The target was a transposase from Methanobrevibacter, possibly a single domain of it.

Target sequence: MVLKDDPIDQQLLVPIDLKNLIPDNHPCYLIQNIVERIDFTDIDDKYRFTAGAHAYSRKMLLRLVLMSSFDGGLSGREVERRSRTDIAYMYLAGMQNPDFRTINRFKVEESELIDETFKKNLFWLLKSRV

Starting minibinder: SEEERRRNERAIEALREIVRSARRMSKAELRALMGRLLRIMKDVRGDEELFEEASELLEEVEDALEER

Predicted structure:
Amino acid sequence: MVLKDDPIDQQLLVPIDLKNLIPDNHPCYLIQNIVERIDFTDIDDKYRFTAGAHAYSRKMLLRLVLMSSFDGGLSGREVERRSRTDIAYMYLAGMQNPDFRTINRFKVEESELIDETFKKNLFWLLKSRV
Amino acid sequence: SEEERRRNERAIEALREIVRSARRMSKAELRALMGRLLRIMKDVRGDEELFEEASELLEEVEDALEER
Repeated sequence: MVLKDDPIDQQLLVPIDLKNLIPDNHPCYLIQNIVERIDFTDIDDKYRFTAGAHAYSRKMLLRLVLMSSFDGGLSGREVERRSRTDIAYMYLAGMQNPDFRTINRFKVEESELIDETFKKNLFWLLKSRV
Repeated sequence: SEEERRRNERAIEALREIVRSARRMSKAELRALMGRLLRIMKDVRGDEELFEEASELLEEVEDALEER
């Protein structure tokens, strides 16, 4: 029997691709594919010159909120926290860290888009979960 | 308008009272409450103070849902 080292502090010398760390069957990949197919032209034009809460990509915020809905409906603070600690949320956030105020404003501003996208594309997965 | 603001303030205060009982509410009741909070947040989105008050209540409801 060969004992492994305890490499908690070992520095990695290669670029990290988050997809290598996430199981192939994770729902985050489905969410990315769904959101990538949505046409954001009108939404992006509406917010092109705004500052603050609208500085983040609307696609990215939609990915996070859809993942949150799949996970049972998380608060903006919990989504913010997971964007720093959960590899799937980090992937969907593109390593960005929107705060909970940004997330909550997006939920309100795009509530119909979120609901229609989830019901159309993701609701069936919730029905099959154990 | 000032009348509209006062109505929204009263609605948020009423929702705050209901949210105090969130720990005893069912998933269905919490989801209904979340829907009401999202609607009032849309109505007050131009009023930063009221929006933040309602947003904090939304956080509490969503945390209670997660605990279920």

All structures and binding outcomes described here were predicted by computer, not measured.

The first round applied K42Y+D63H to the starting design, the initial template. Lys42, in the binder's second helix, had packed against the target's Val108, and Asp63, in its third, had hydrogen-bonded to the target's Ser75. For this pair, predicted binding was lower. Tyr42 still rested on Val108, but His63 found no lasting partner, and the binder's Glu66 took up hydrogen bonding to Ser75. Losing the Asp63 bond may have mattered, though neither replacement was tested alone.

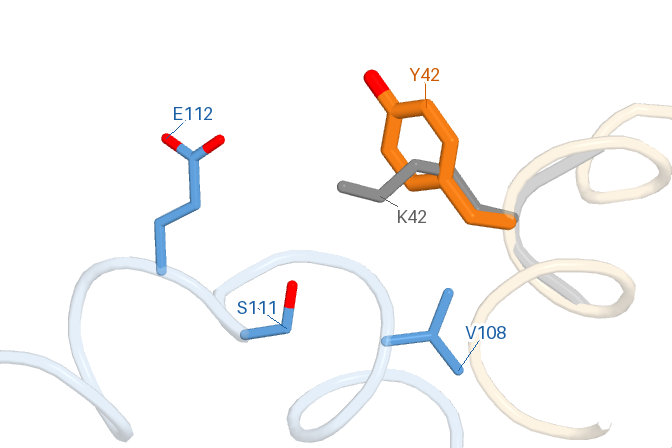
K42Y near the target's Val108, Ser111 and Glu112, with the old side chain gray, the new one orange and target residues blue. In every panel, a dashed line is a polar contact in that particular model; the discussion ignores those that don't recur across predictions.

Round two tried I18E+R45D. Ile18, in the binder's first helix, had no regular contact with the target, while Arg45, in a loop, made a backbone hydrogen bond to the target's Arg105. The modelled interface was likely better than the template's, and this design became the template. Glu18 also stayed clear of the target, whereas Asp45 formed a salt bridge with Arg105, despite lying near the target's like-charged Glu109. Turning a positive charge negative beside an arginine is a plausible benefit, but a contribution from Glu18 cannot be excluded.

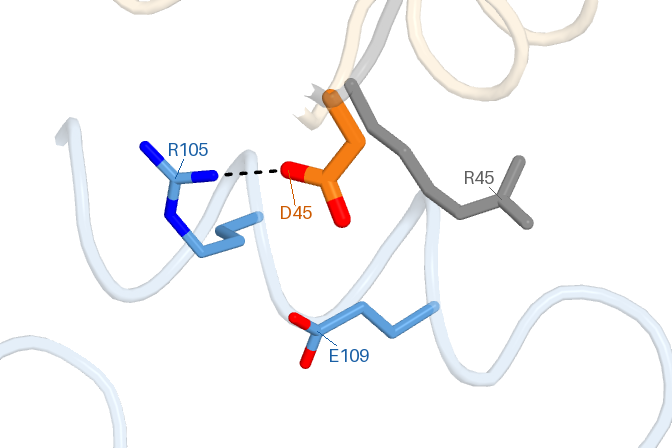
R45D with the target's Arg105 and Glu109.

Round three made E59N in the binder's third helix. Glu59 had hydrogen-bonded to the target's Ser75 and Asn104 and to the backbone of Gly76 and Arg77, and had also packed and formed a salt bridge with Arg77. Predicted binding after E59N was, tentatively, reduced. Asn59 kept the bonds to Gly76 and Asn104 and leaned on Ser75, but lost Arg77. The binder's Glu56 and Leu58 gained packing on the target's Phe100 and Asn104, respectively, while its Phe51 left Val108. On this template, the shorter, neutral side chain may have given up too much contact with Arg77.

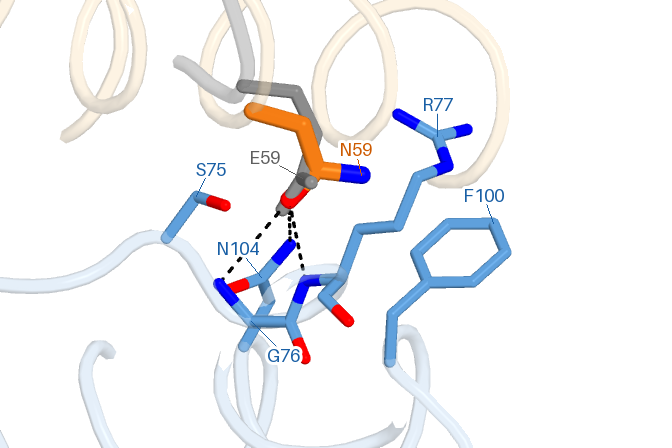
E59N among the target's Ser75, Gly76, Arg77, Phe100 and Asn104.

In round four, E62D shortened a third-helix glutamate that packed on the target's loop residues Leu74 and Ser75 and formed a salt bridge with its Lys107. For E62D, predicted binding was much lower. Asp62 kept all those contacts, yet the binder's Glu59, Asp63 and Glu66 lost polar links to the target's Arg77, Ser75 and Arg82, respectively. Reaching Lys107 with one carbon fewer may have pulled the helix out of position. Preserving charge did not make this a harmless replacement.

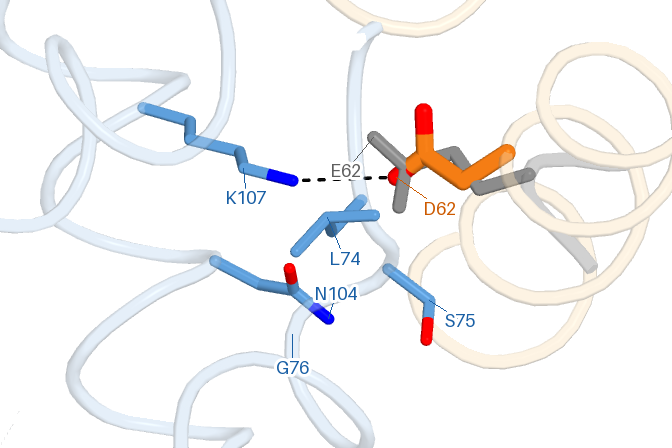
E62D beside the target's Leu74, Ser75 and Lys107.

Round five combined F51M+D63S, both in the binder's third helix. Phe51 had packed on the target's Arg105 and Val108, and Asp63 had bonded to its Ser75. The modelled interface was likely far worse than the template's. The binder could not be placed reliably, so no new contacts could be read. Flexible methionine lacks the broad face of a ring, and serine lacks aspartate's charge and reach; either loss could have been responsible.

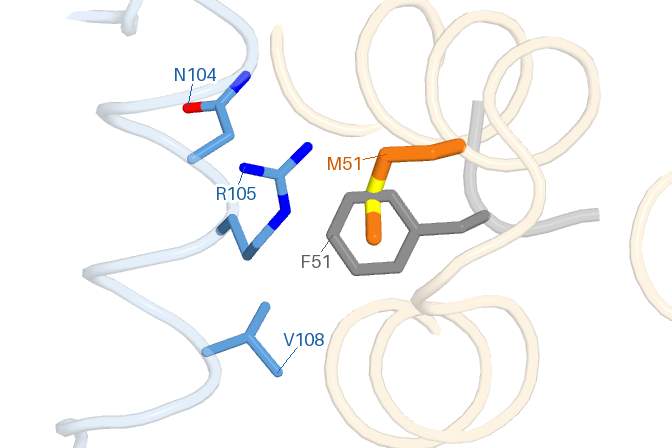
F51M near the target's Asn104, Arg105 and Val108.

Round six tested F51D+E59R, replacing the binder's ring against the target's Arg105 and Val108 along with its glutamate beside Ser75, Gly76, Arg77 and Asn104. Predicted binding afterward appeared greatly reduced, and the position of the binder was uncertain. Chemistry suggests two problems that this round could not separate: aspartate put a charge where nonpolar packing had been, and arginine brought bulk and positive charge toward the target's Arg77.

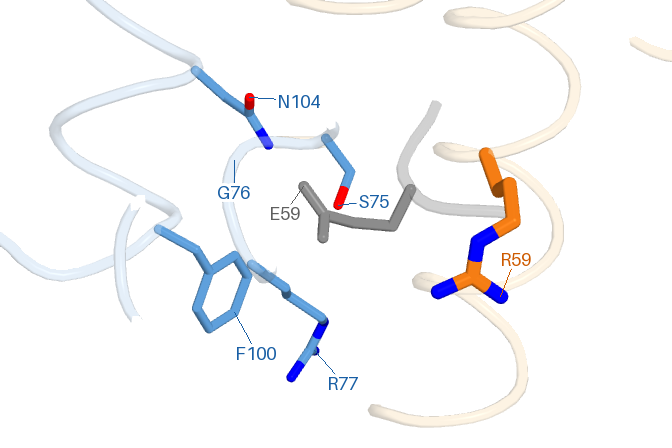
E59R among the target's Ser75, Gly76, Arg77 and Asn104.

Round seven introduced E48W+E62I. These third-helix glutamates had formed salt bridges with the target's Arg105 and Lys107, respectively, and Glu62 had also packed on Leu74 and Ser75. For this pair, predicted binding was much lower. No dependable arrangement of the complex emerged. Neither tryptophan nor isoleucine can form a salt bridge, so the binder presumably lost two links to a positively charged surface at once.

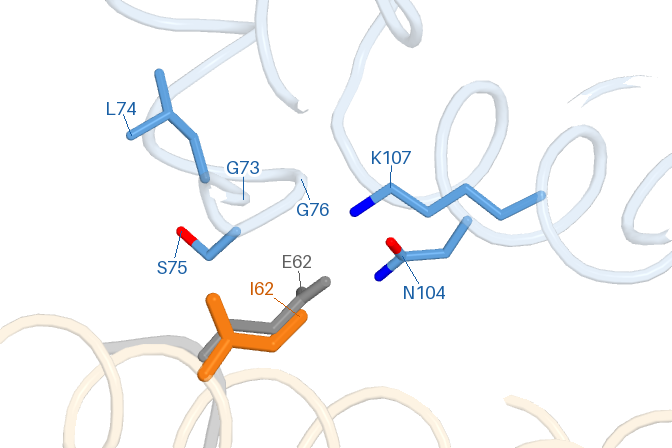
E62I beside the target's Leu74, Ser75 and Lys107.

Round eight made S55D midway along the binder's third helix, where Ser55 had hydrogen-bonded to the target's Asn104. The modelled interface was likely far worse than the template's, with no trustworthy placement of the binder. Although the target carries several positive charges nearby, an added acid did not help here. Serine probably suited a close approach between the helices that left little room for a larger, charged group.

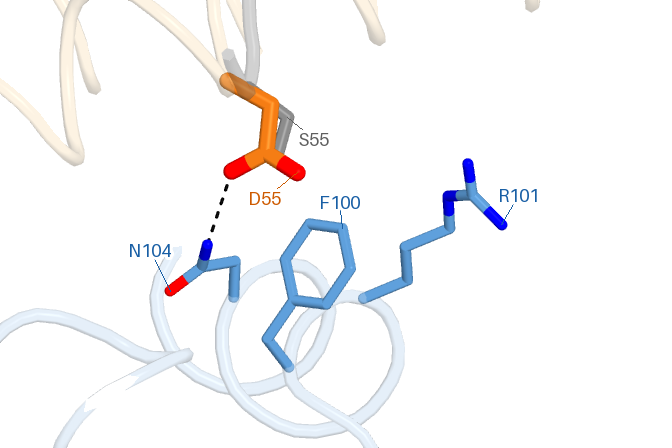
S55D near the target's Phe100, Arg101 and Asn104.

Round nine paired E52Q+E62H in the same helix. The binder's Glu52 had a salt bridge with the target's Arg101, and Glu62 had one with Lys107, besides its packing on Leu74 and Ser75. Predicted binding afterward was, tentatively, much reduced. Gln52 merely packed on Arg101. His62 kept the packing and bonded to the backbone of the target's Gly73, but lost Lys107. As with E62D, the links from the binder's Glu59 to Arg77 and Asp63 to Ser75 vanished. That resemblance made position 62 the stronger suspect, without proving it the cause.

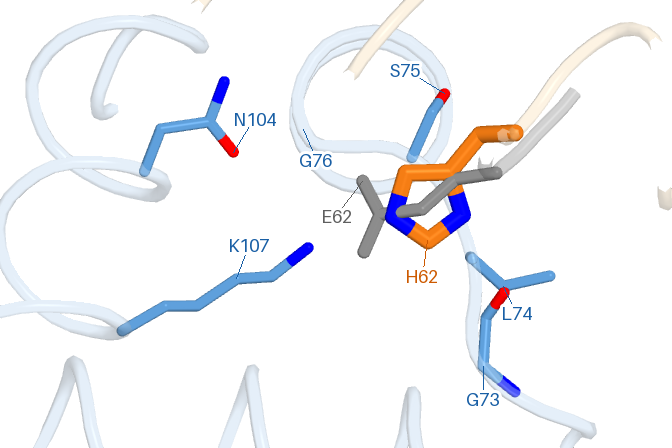
E62H beside the target's Gly73, Leu74, Ser75 and Lys107.

Round ten tried E66V near the end of the binder's third helix. Glu66 had packed on the target's Leu74 and formed a salt bridge with its Arg82, while lying close to its Glu78. For E66V, predicted binding was higher, and the replacement joined I18E+R45D in the template. Val66 kept only the packing on Leu74. A nonpolar partner for that leucine, free of repulsion from Glu78, was apparently worth more than the salt bridge.

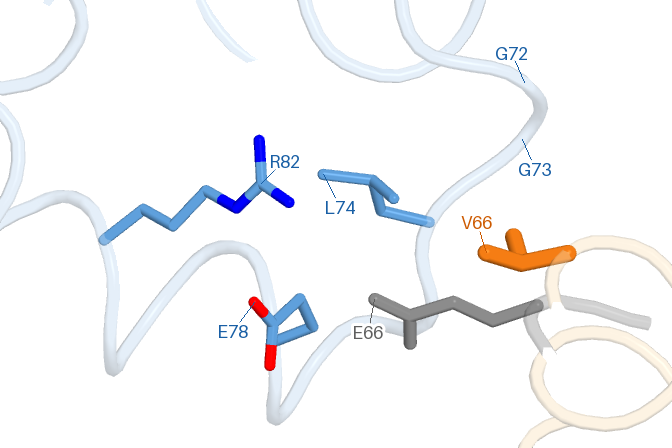
E66V with the target's Leu74, Glu78 and Arg82.

Round eleven followed with V66F, enlarging the binder side chain that rested on the target's Leu74. The modelled interface was likely about equal to the template's, and valine stayed. Phe66 packed on the same leucine and gained no other partner. This suggested that nonpolar character mattered more here than size.

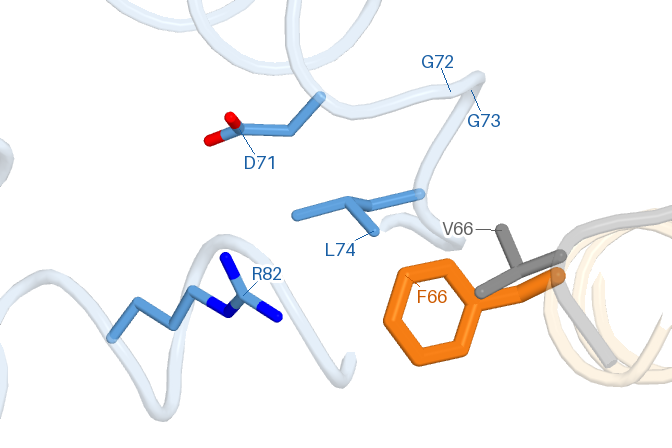
V66F near the target's Gly73, Leu74 and Arg82.

In round twelve, E56Q replaced a third-helix glutamate that formed a salt bridge with the target's Arg77. Predicted binding after E56Q appeared greatly reduced. Gln56 only grazed the arginine. Because glutamine has nearly the size and shape of glutamate, this single replacement pointed fairly directly to a need for negative charge at position 56.

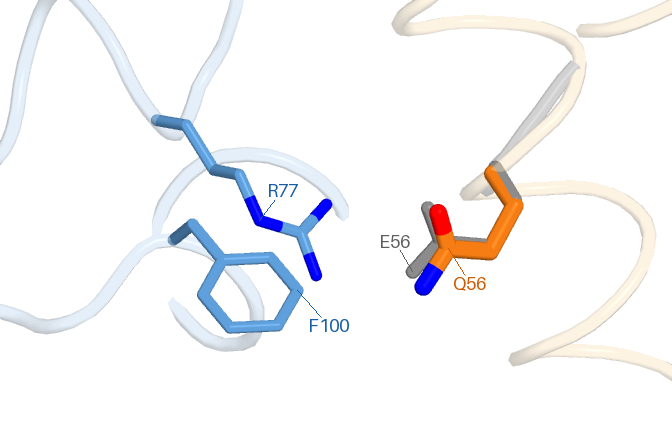
E56Q beside the target's Arg77 and Phe100.

Round thirteen tested F51R+E52D. The binder's Phe51 had packed on the target's Arg105 and Val108, and its neighbor Glu52 had paired with Arg101. For these replacements, predicted binding was much lower, and the complex was too uncertain to show contacts. Arg51 could have been repelled by Arg105, and Asp52 had less reach than glutamate. Every design lacking Phe51 had fared badly, although each also carried a second replacement.

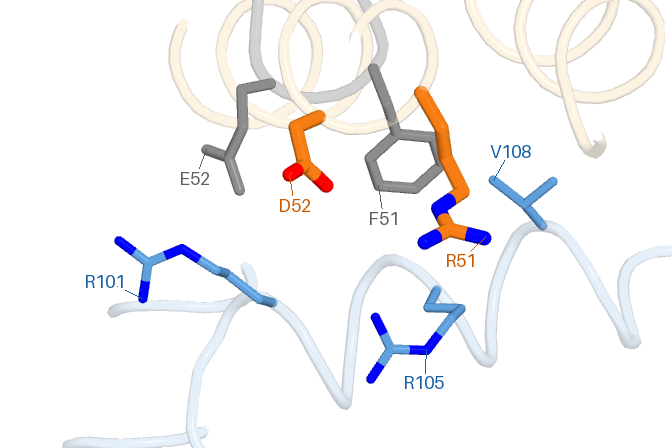
F51R+E52D near the target's Arg101, Arg105 and Val108.

Round fourteen returned to E59N, now on the template containing Val66. The binder's Glu59 had its earlier hydrogen bonds and its salt bridge with the target's Arg77, and packed on both Ser75 and Arg77. The modelled interface was likely better than the template's, and Asn59 was carried forward. The salt bridge and the bond to Ser75 disappeared. Again the binder's Glu56 and Leu58 gained packing on Phe100 and Asn104, and Phe51 left Val108. Unlike in round three, however, Asn59 still packed on Arg77 and bonded to its backbone, as well as to Gly76 and Asn104. Val66 may have let the helix settle so that the shorter side chain reached these partners, though the contacts do not establish why the outcome reversed.

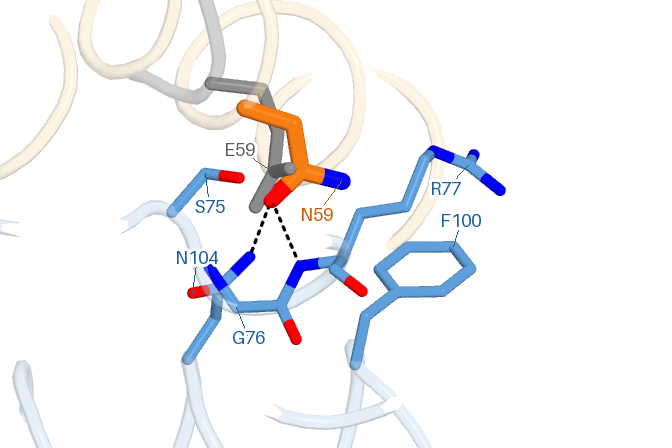
E59N among the target's Ser75, Gly76, Arg77, Phe100 and Asn104.

Round fifteen made E52K, reversing the charge of a binder residue that packed and formed a salt bridge with the target's Arg101. Predicted binding after E52K was, tentatively, unchanged, and the template kept Glu52. Lys52 lost the salt bridge but still packed on Arg101. The charge pair therefore seemed dispensable, which also favored His62 as the source of the decline in round nine.

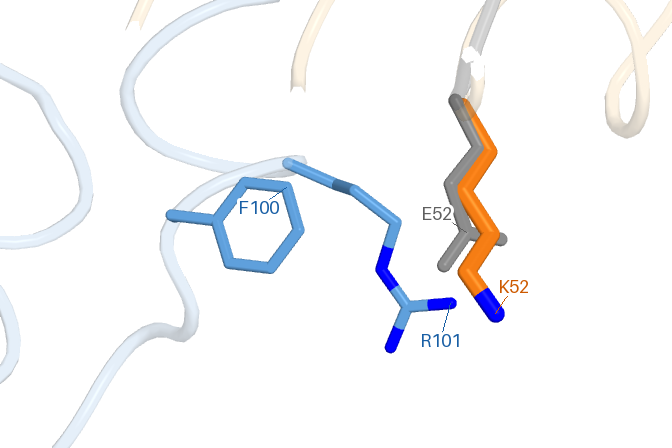
E52K beside the target's Phe100 and Arg101.

Round sixteen tried E48I, early in the binder's third helix, where Glu48 had a salt bridge with the target's Arg105. For E48I, predicted binding was lower. Ile48 made no persistent contact with the target, so the replacement seemed to surrender a useful charge pair without supplying any packing in return.

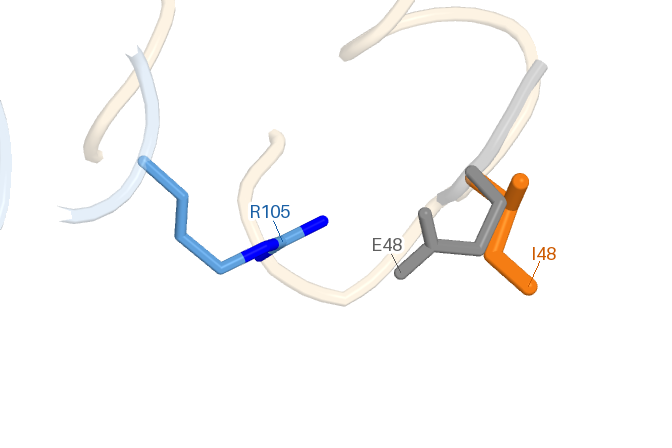
E48I near the target's Arg105.

The best design overall was the template from round fourteen, carrying I18E+R45D+E59N+E66V. It was predicted to bind far better than the starting design, and its interface was modelled with confidence.

Final sequence: SEEERRRNERAIEALREEVRSARRMSKAELRALMGRLLRIMKDVDGDEELFEEASELLNEVEDALVER

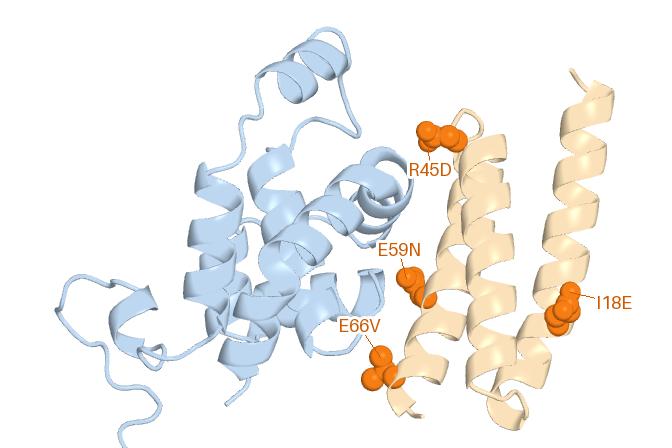
The whole final complex, with the target pale blue, the binder pale orange and side chains that differ from the start shown as orange spheres.

Taken together, the predictions favored a binder whose third helix met the target's positive charges with well-placed acids: Glu56 for Arg77, Glu62 for Lys107, and Glu48, joined by the loop's Asp45, for Arg105. Between these, they favored a small hydrogen-bonding Ser55 against the target's Asn104 and, with Val66 present, Asn59 against Asn104 and the backbone of Gly76 and Arg77. A nonpolar residue at binder position 66 suited the target's Leu74, with valine sufficient. The binder's Phe51 on Arg105 and Asp63 on Ser75 looked worth keeping, though the evidence came only from paired replacements. Its Met41 and Lys42 packed on the target's Val108, and position 52 tolerated either glutamate or lysine.

The predictions argued against neutralizing the binder's Glu48 or Glu56, shortening Glu62, putting aspartate at 55, or leaving an acid at 66 beside the target's Glu78. They favored negative charge where it could comfortably reach a positive partner, rather than across the whole binding face.